# Binder design against RNA 2',3'-cyclic phosphodiesterase from Bacillaceae

Target sequence: MNRRSHYFFALELPKECKRELNDWAGRAGDVYAFKSWVHPEDYHITLAFLGAAEQDKLKIALKLIEQKIAQYQPFLIEINGLGTFGQKDSPRILWADSEKSTMMQTVREMVYNACLEAGFELDTKPFVPHITLARRSKNKIEPGSITEWGSGLPRIEPCEIKNVVLYRTDTEKQPKYEPIVRFAIGK

Starting binder sequence: MKIDASELVDKMLKKLYAYVADKEKEAGRKFSKEEIEDLFDEFYDLNGDSSEPINVELYEKFAKKYFGE

Structures and outcomes alike are computed, not measured, so read every statement about binding as a prediction drawn from modelled complexes.

## Leu46Lys

The first candidate changes one residue in the binder's helix 2. Predicted affinity after Leu46Lys stands above that of the starting design, by a clear margin. Leu46 packs against the target's Thr171, and its backbone hydrogen-bonds to the target's His6. Lys46 makes only slight contact with the target's Asn2 and His6. Elsewhere, binder Glu37 gains a salt bridge with target Arg136, and binder Glu52 packs on target Thr132. The contacts at position 46 itself don't explain the gain. This candidate becomes the current lead.

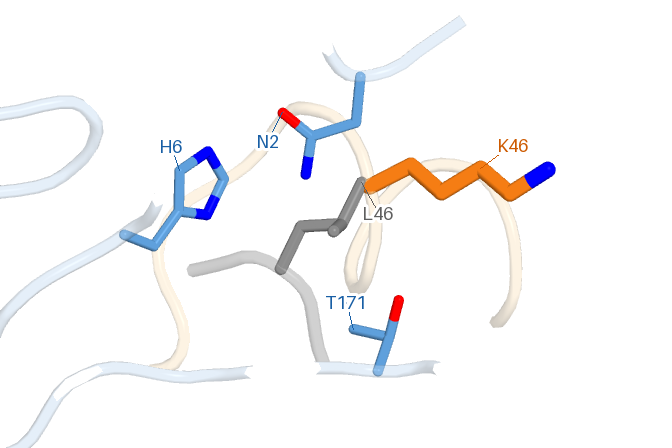
Close-up of Leu46Lys, with the old side chain in gray, the new one in orange and the target's Asn2, His6 and Thr171 in blue. The close-ups each come from a single predicted structure, whose polar contacts are dashed; the description keeps to bonds found in a majority of the models.

## Glu52Asp and Val56Gly

Both swaps fall in helix 3 of the binder. Introducing them together is predicted to decrease affinity for the target by a large amount. Glu52 reaches several target residues: it forms a salt bridge with Arg135, hydrogen-bonds to Thr132 and packs around Phe85, Ile93 and His130. Asp52 keeps only a light touch on His130. Val56 packs on target Phe85 and Gly86, while Gly56 merely grazes Gly86. Aspartate carries the same charge on a shorter side chain, so lost reach is a likely factor, though the pair can't be separated. The Leu46Lys design stays the current lead.

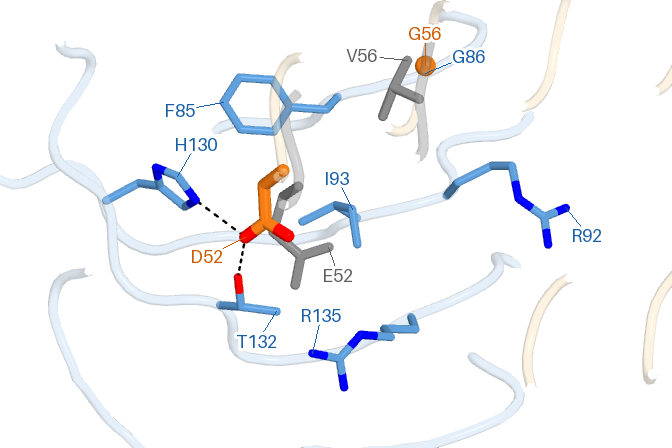
Close-up of Glu52Asp and Val56Gly, with the target's Phe85, Ile93, His130, Thr132 and Arg135 among the residues drawn.

## Asp45Trp and Pro53Leu

This candidate alters the end of helix 2 and the start of helix 3. Provided both swaps are present, the binder's hold on the target is predicted to tighten greatly. Asp45 has a salt bridge with target Lys176. Trp45 gives that up and packs across target Arg135, Thr171 and Lys176. Pro53 already packs on target Phe85 and Lys125, and Leu53 adds Val128. The larger apolar surface at both positions probably helps, but the gain belongs to the pair. This candidate is the new current lead, with Lys46 retained.

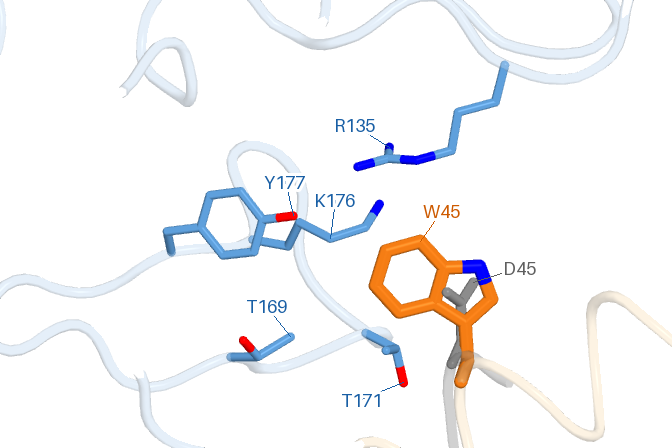
Close-up of Asp45Trp, with the target's Arg135, Thr169, Thr171, Lys176 and Tyr177 drawn.

## Ile3Val

Position 3 lies in the binder's short strand, which pairs with a strand of the target. Introduced into the current lead, Ile3Val produces no appreciable net change in predicted binding. Both side chains pack on target Glu121, and both residues keep backbone-to-backbone hydrogen bonds with target Leu122 and Thr124. Only the packing on target Asp123 goes. Valine is slightly smaller but equally apolar, which fits so small an effect. The lead is unchanged.

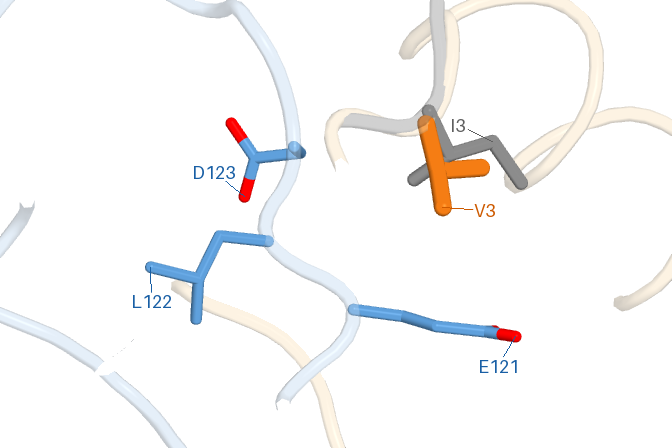
Close-up of Ile3Val beside the target's Glu121, Leu122 and Asp123.

## Ile54Glu and Val56Gly

Here two apolar residues of helix 3 are replaced. The computed outcome is a complex strongly destabilized relative to the current lead. Ile54 packs on target Asp123 and Lys125. Glu54 turns up among different target residues, packing on Phe85 and Ile93, hydrogen-bonding to His130 and pairing with Arg135. Gly56 loses Val56's steady packing on target Phe85. Binder Glu37 also loses its salt bridge with target Arg92. The new contacts at Glu54 look favorable on paper, so the contact list alone doesn't account for the size of the drop. The lead stays in place.

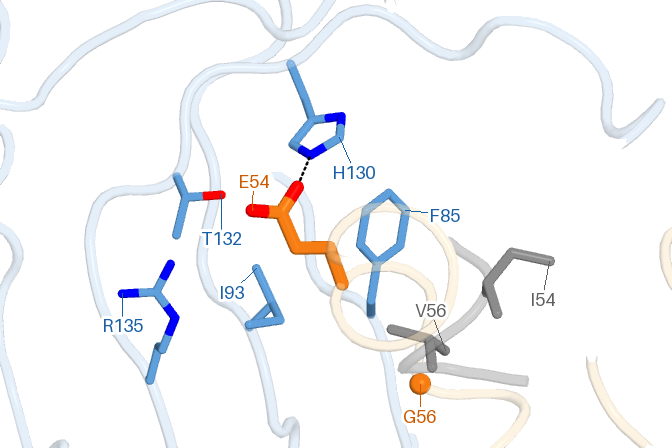
Close-up of Ile54Glu and Val56Gly, the old binder laid onto the new pose, with the target's Phe85, Ile93, His130, Thr132 and Arg135.

## Val56Arg and Glu57Lys

This candidate puts two positive charges side by side in helix 3. Its predicted affinity stands far below that of the current lead. In the lead, Val56 packs on target Phe85 and Glu57 forms a salt bridge with target Lys125. The prediction gives the new side chains no dependable placement, so their contacts can't be read. Lys57 would bring a like charge toward target Lys125, a plausible part of the problem. The lead holds.

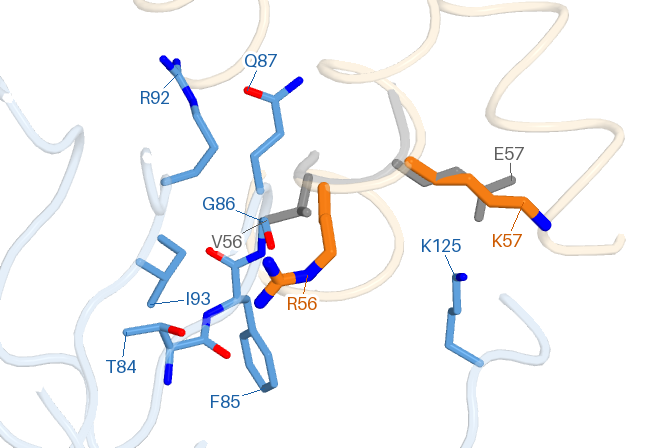
Close-up of Val56Arg and Glu57Lys, the variant laid onto the earlier design's pose, with the target's Phe85, Gly86, Arg92 and Lys125 among the residues drawn.

## Phe40Glu, Trp45Asp and Val56Gln

Three swaps span helices 2 and 3. Introducing them into the binder is predicted to decrease its affinity for the target severely. In the current lead, Phe40 only brushes target Arg92, whereas Trp45 packs on target Arg135, Thr171 and Lys176, and Val56 on target Phe85. Again no trustworthy pose emerges for the variant. All three swaps trade apolar surface for polar or charged groups, which may weaken the packing, but their shares can't be told apart. The lead is kept.

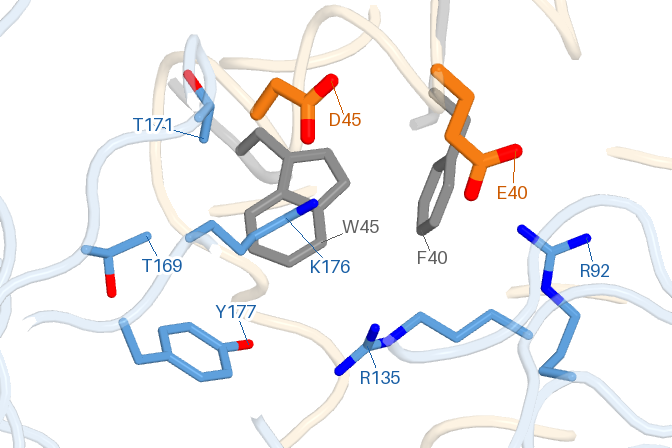
Close-up of Trp45Asp and Phe40Glu, the variant laid onto the earlier design's pose, with the target's Arg92, Arg135, Thr171 and Lys176 among the residues drawn.

## Ile3Asp, Trp45His and Glu52Tyr

This candidate changes the strand and both interface helices. Provided these swaps are present, the binder's hold is predicted to loosen greatly. The whole pose shifts. Asp3 barely reaches target Thr124, and the backbone pairing made by binder Met1 and residue 3 disappears. His45 still packs on target Thr171 and Lys176 and hydrogen-bonds to Lys176, but Tyr52 loses Glu52's salt bridge with target Arg135. Asp3 also brings a negative charge toward a stretch containing target Glu121 and Asp123, a likely source of repulsion. The lead remains as before.

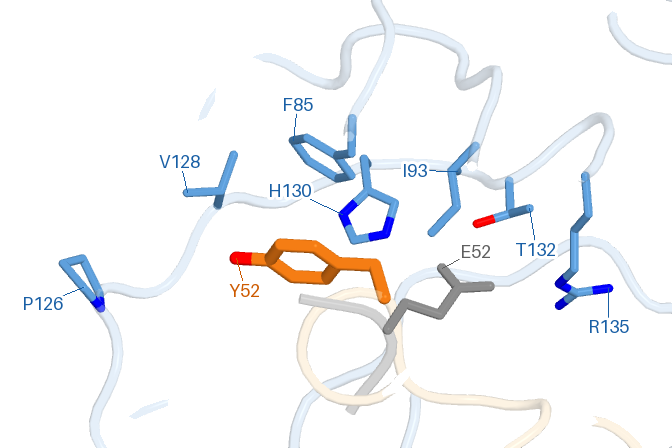
Close-up of Glu52Tyr, with the target's Phe85, Ile93, His130, Thr132 and Arg135 among the residues drawn.

## Trp45Leu, Gly48Tyr and Glu60Asn

The changes touch helix 2, the following loop and helix 3. Introduced into the current lead, they produce a predicted loss in binding, plain but not extreme. Leu45 keeps Trp45's packing on target Thr171 but not on Arg135 or Lys176. Tyr48 gains packing on target Phe49, where Gly48 makes only light contact. Residue 60 stays marginal, touching target Gln87. Leucine's smaller surface at position 45 may contribute, though three swaps share the result. The lead carries on.

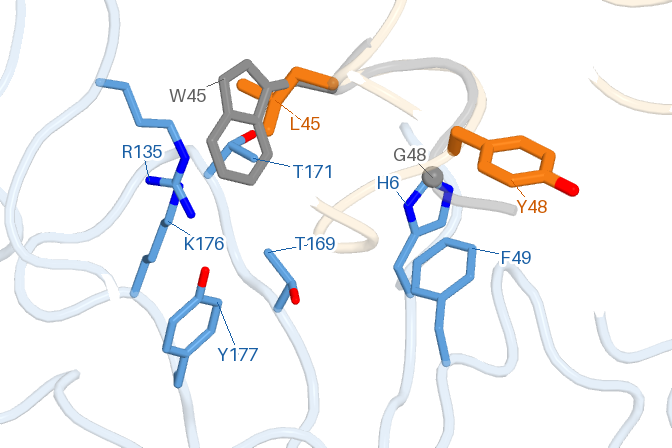
Close-up of Trp45Leu and Gly48Tyr, with the target's His6, Phe49, Arg135, Thr171 and Lys176 among the residues drawn.

## Asp38Gln

A single swap on helix 2 gives a clean comparison. The computed outcome of Asp38Gln is a complex less stable than the current lead. Asp38 forms salt bridges with target Lys35 and Arg136; Gln38 just skims Lys35. Glutamine is polar but uncharged, so the loss of charge pairing is the probable reason. The lead stays.

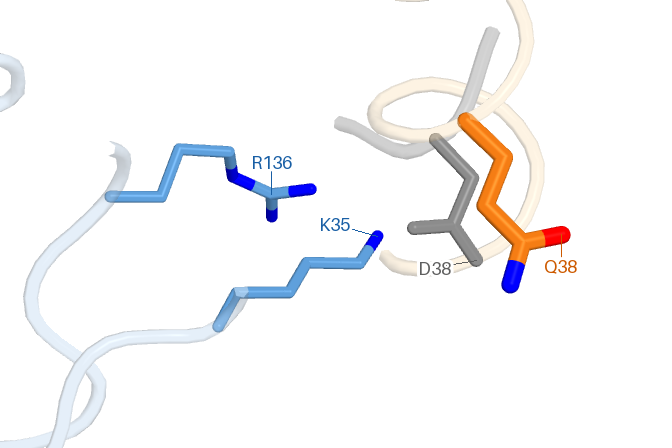
Close-up of Asp38Gln beside the target's Lys35 and Arg136.

## Trp45Asp and Ser50Tyr

This candidate restores the starting residue at position 45 and enlarges a loop residue. Its predicted affinity stands below that of the current lead. Asp45 has only faint contact with target His6, Thr171 and Lys176, in place of Trp45's broad packing. Residue 50 lightly touches target Phe49 before and after. Since Tyr50 changes little in the contacts, the lost aromatic surface at 45 is the likelier cause, without being proven. The lead is retained.

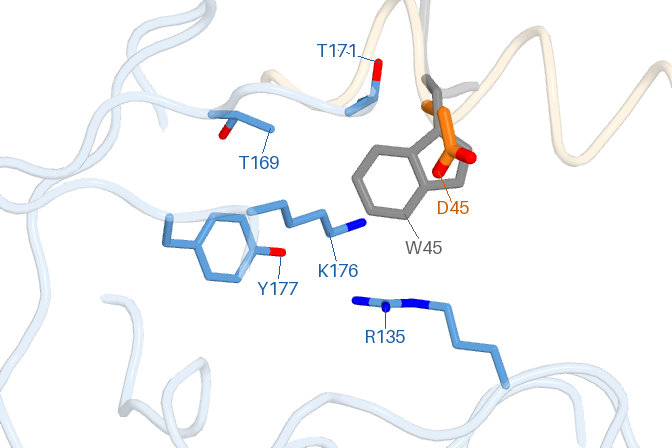
Close-up of Trp45Asp, with the target's Arg135, Thr169, Thr171, Lys176 and Tyr177 drawn.

## Lys46Leu, Asp49Lys and Asn55Glu

One swap returns position 46 to leucine; the others fall in the loop and helix 3. Introducing all three is predicted to increase the binder's affinity for the target clearly. Leu46 packs on target Arg3, and its backbone hydrogen-bonds to target Arg4. Lys49 makes only light contact, as Asp49 does. Glu55 forms salt bridges with target Arg92 and Arg135, where Asn55 makes no lasting contact. Trp45 shifts toward target His6 and off Arg135 and Lys176. Glu55's new charge pairing is a reasonable explanation, but no candidate isolates it. This design becomes the current lead.

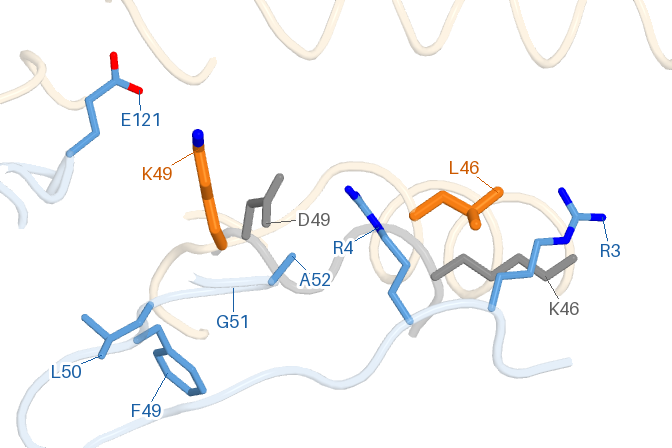
Close-up of Asp49Lys and Lys46Leu, with the target's Arg3, Arg4, Phe49, Gly51 and Glu121 among the residues drawn.

## Ala5Arg, Leu53Glu and Glu60Ser

These swaps cover helix 1 and both ends of the helix 3 contact surface. Provided they are present, the binder's hold is predicted to loosen sharply. In the lead, Ala5 packs on target Lys125 and its backbone hydrogen-bonds to Thr124; Leu53 packs on target Phe85, Lys125 and Val128; Glu60's side chain hydrogen-bonds to the backbone of target Gln87. The variant's placement is too uncertain to interpret. Placing a charge at 53, amid apolar packing, is one likely cost. The lead doesn't change.

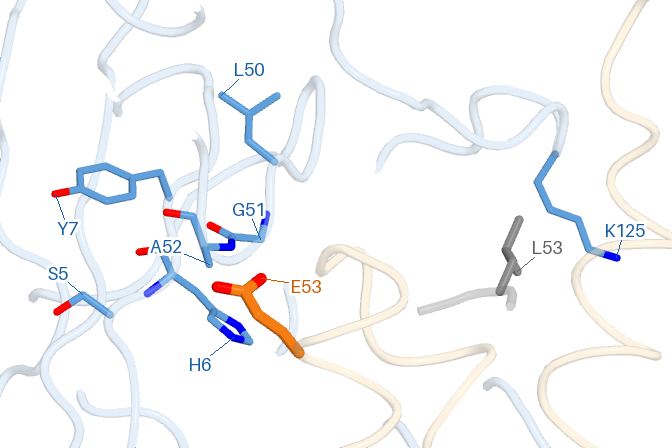
Close-up of Leu53Glu, the variant laid onto the earlier design's pose, with the target's His6, Tyr7, Leu50 and Lys125 among the residues drawn.

## Tyr59Glu and Glu69Gln

One swap is in helix 3, the other in the binder's tail. Introduced into the current lead, the pair produces a predicted loss in binding. Both Tyr59 and Glu59 pack on target Arg92, and residue 69 makes no lasting contact in either form. Binder Lys33 loses its hydrogen bond to target Ser90, and Glu60 its packing on Gly86. A negative charge near Arg92 might be expected to help, so the local contacts leave the loss unexplained. The lead stands.

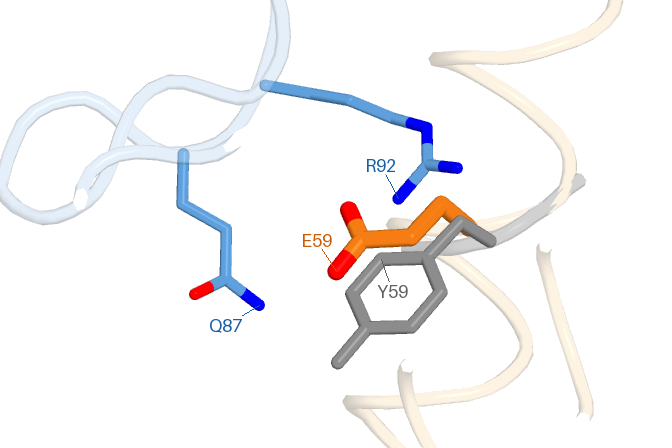
Close-up of Tyr59Glu beside the target's Gln87 and Arg92.

## Met1Arg, Ile3Asp and Leu53Met

Two swaps hit the binder's strand and one hits helix 3. The computed outcome is a heavily destabilized complex. Met1 and Ile3 pair through their backbones with target Phe120, Leu122 and Thr124; Arg1 and Asp3 keep no lasting contact. Met53 retains all of Leu53's packing, on target Phe85, Lys125 and Val128. The loss of strand pairing is therefore the likelier cause, though Met1Arg and Ile3Asp can't be separated. The lead is unaltered.

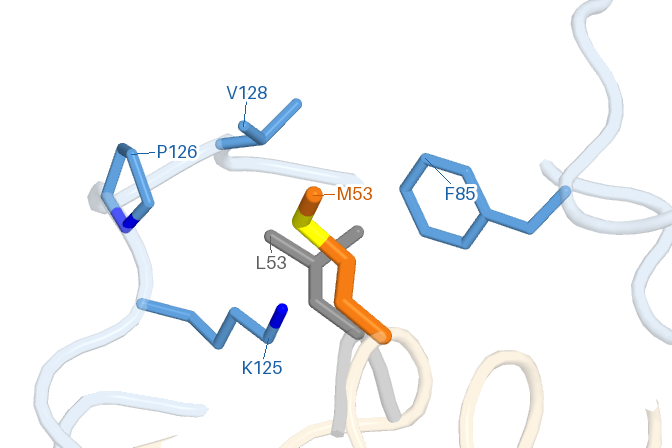
Close-up of Leu53Met, with the target's Phe85, Lys125, Pro126 and Val128 drawn.

## Ile3Val, Ser50Gln and Glu60Pro

Ile3Val returns, now with a loop swap and a helix 3 swap. Predicted affinity stands below that of the current lead. Val3 keeps its packing and backbone pairing, and residue 50 remains peripheral. Pro60, however, makes no lasting contact, while Glu60 packs on target Gly86 and Gln87 and hydrogen-bonds to the Gln87 backbone. Proline's side chain can't form that hydrogen bond, which makes Glu60Pro the leading suspect, not a proven one. The lead remains.

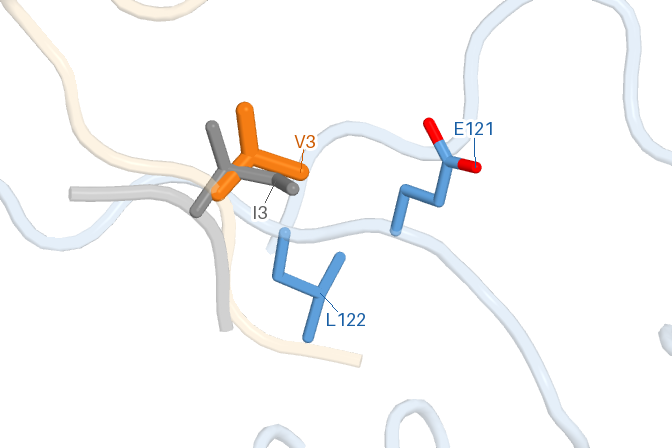
Close-up of Ile3Val beside the target's Glu121 and Leu122.

## Glu37Gln, Glu42Gln and Tyr59Leu

This candidate removes two charges from helix 2 and an aromatic ring from helix 3. Together the swaps leave predicted affinity for the target about unchanged. Gln37 loses Glu37's salt bridge with target Arg136 but still packs there, and it hydrogen-bonds to Arg92. Residue 42 is marginal in both forms. Leu59 packs on target Arg92 as Tyr59 does. Retained contacts plausibly offset the lost charge pairing, and the lead is not replaced.

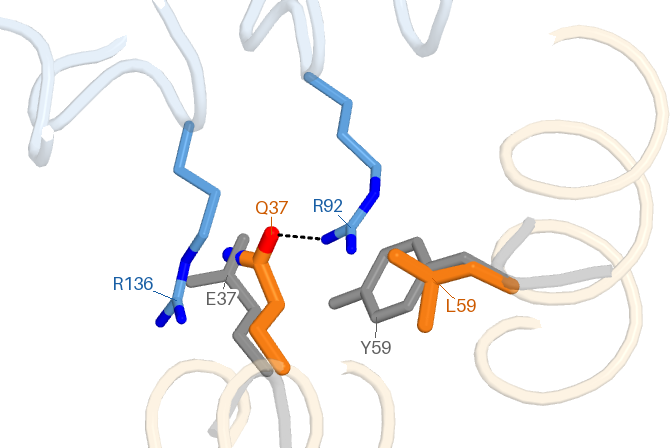
Close-up of Glu37Gln and Tyr59Leu beside the target's Arg92 and Arg136.

## The overall best design

The best design overall is the one reached with Lys46Leu, Asp49Lys and Asn55Glu. It differs from the start by Asp45Trp, Asp49Lys, Pro53Leu and Asn55Glu, and its predicted affinity is far higher.

Final binder sequence: MKIDASELVDKMLKKLYAYVADKEKEAGRKFSKEEIEDLFDEFYWLNGKSSELIEVELYEKFAKKYFGE

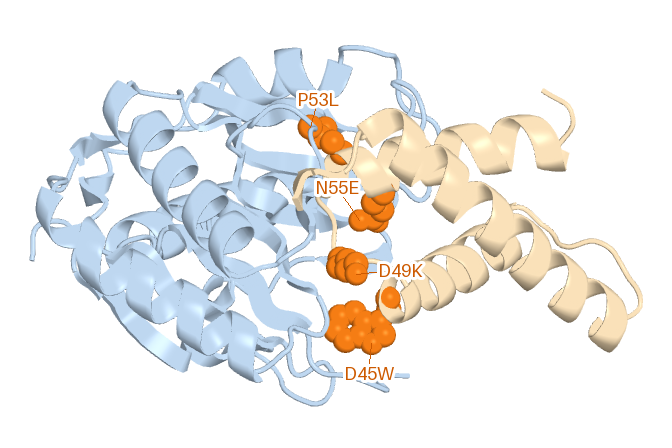
The whole final complex, with the target in pale blue, the binder in pale orange and the side chains that differ from the start as orange spheres.

## What this target wants from a binder

The predictions favor an apolar residue at binder position 3, within a strand that pairs with target residues 120 to 124. Isoleucine and valine serve about equally; both candidates with aspartate there fare far worse, always alongside other swaps.

On helix 2, the target's Lys35, Arg92 and Arg136 favor acidic partners. Asp38 has the clearest support, because it was tested alone. Glu37 looks more tolerant of glutamine. Position 45 appears to favor tryptophan over aspartate, leucine or histidine, though every comparison includes another swap. Position 46 accepts leucine or lysine, depending on its surroundings.

On helix 3, the predictions favor glutamate at 52, for its reach to target Arg135, and an apolar residue at 53, where leucine and methionine make the same contacts. Valine at 56 suits target Phe85; glycine, arginine and glutamine all appear in much weaker candidates, never alone. Glu55 and Glu57 match nearby positive charges, and Glu60 suits Gln87, again with bundled evidence. Position 59 seems to take tyrosine or leucine more readily than glutamate.

What to avoid, on these predictions, is charge in the strand or at the apolar contacts of helix 3, and the loss of acidic groups that face the target's arginines and lysines.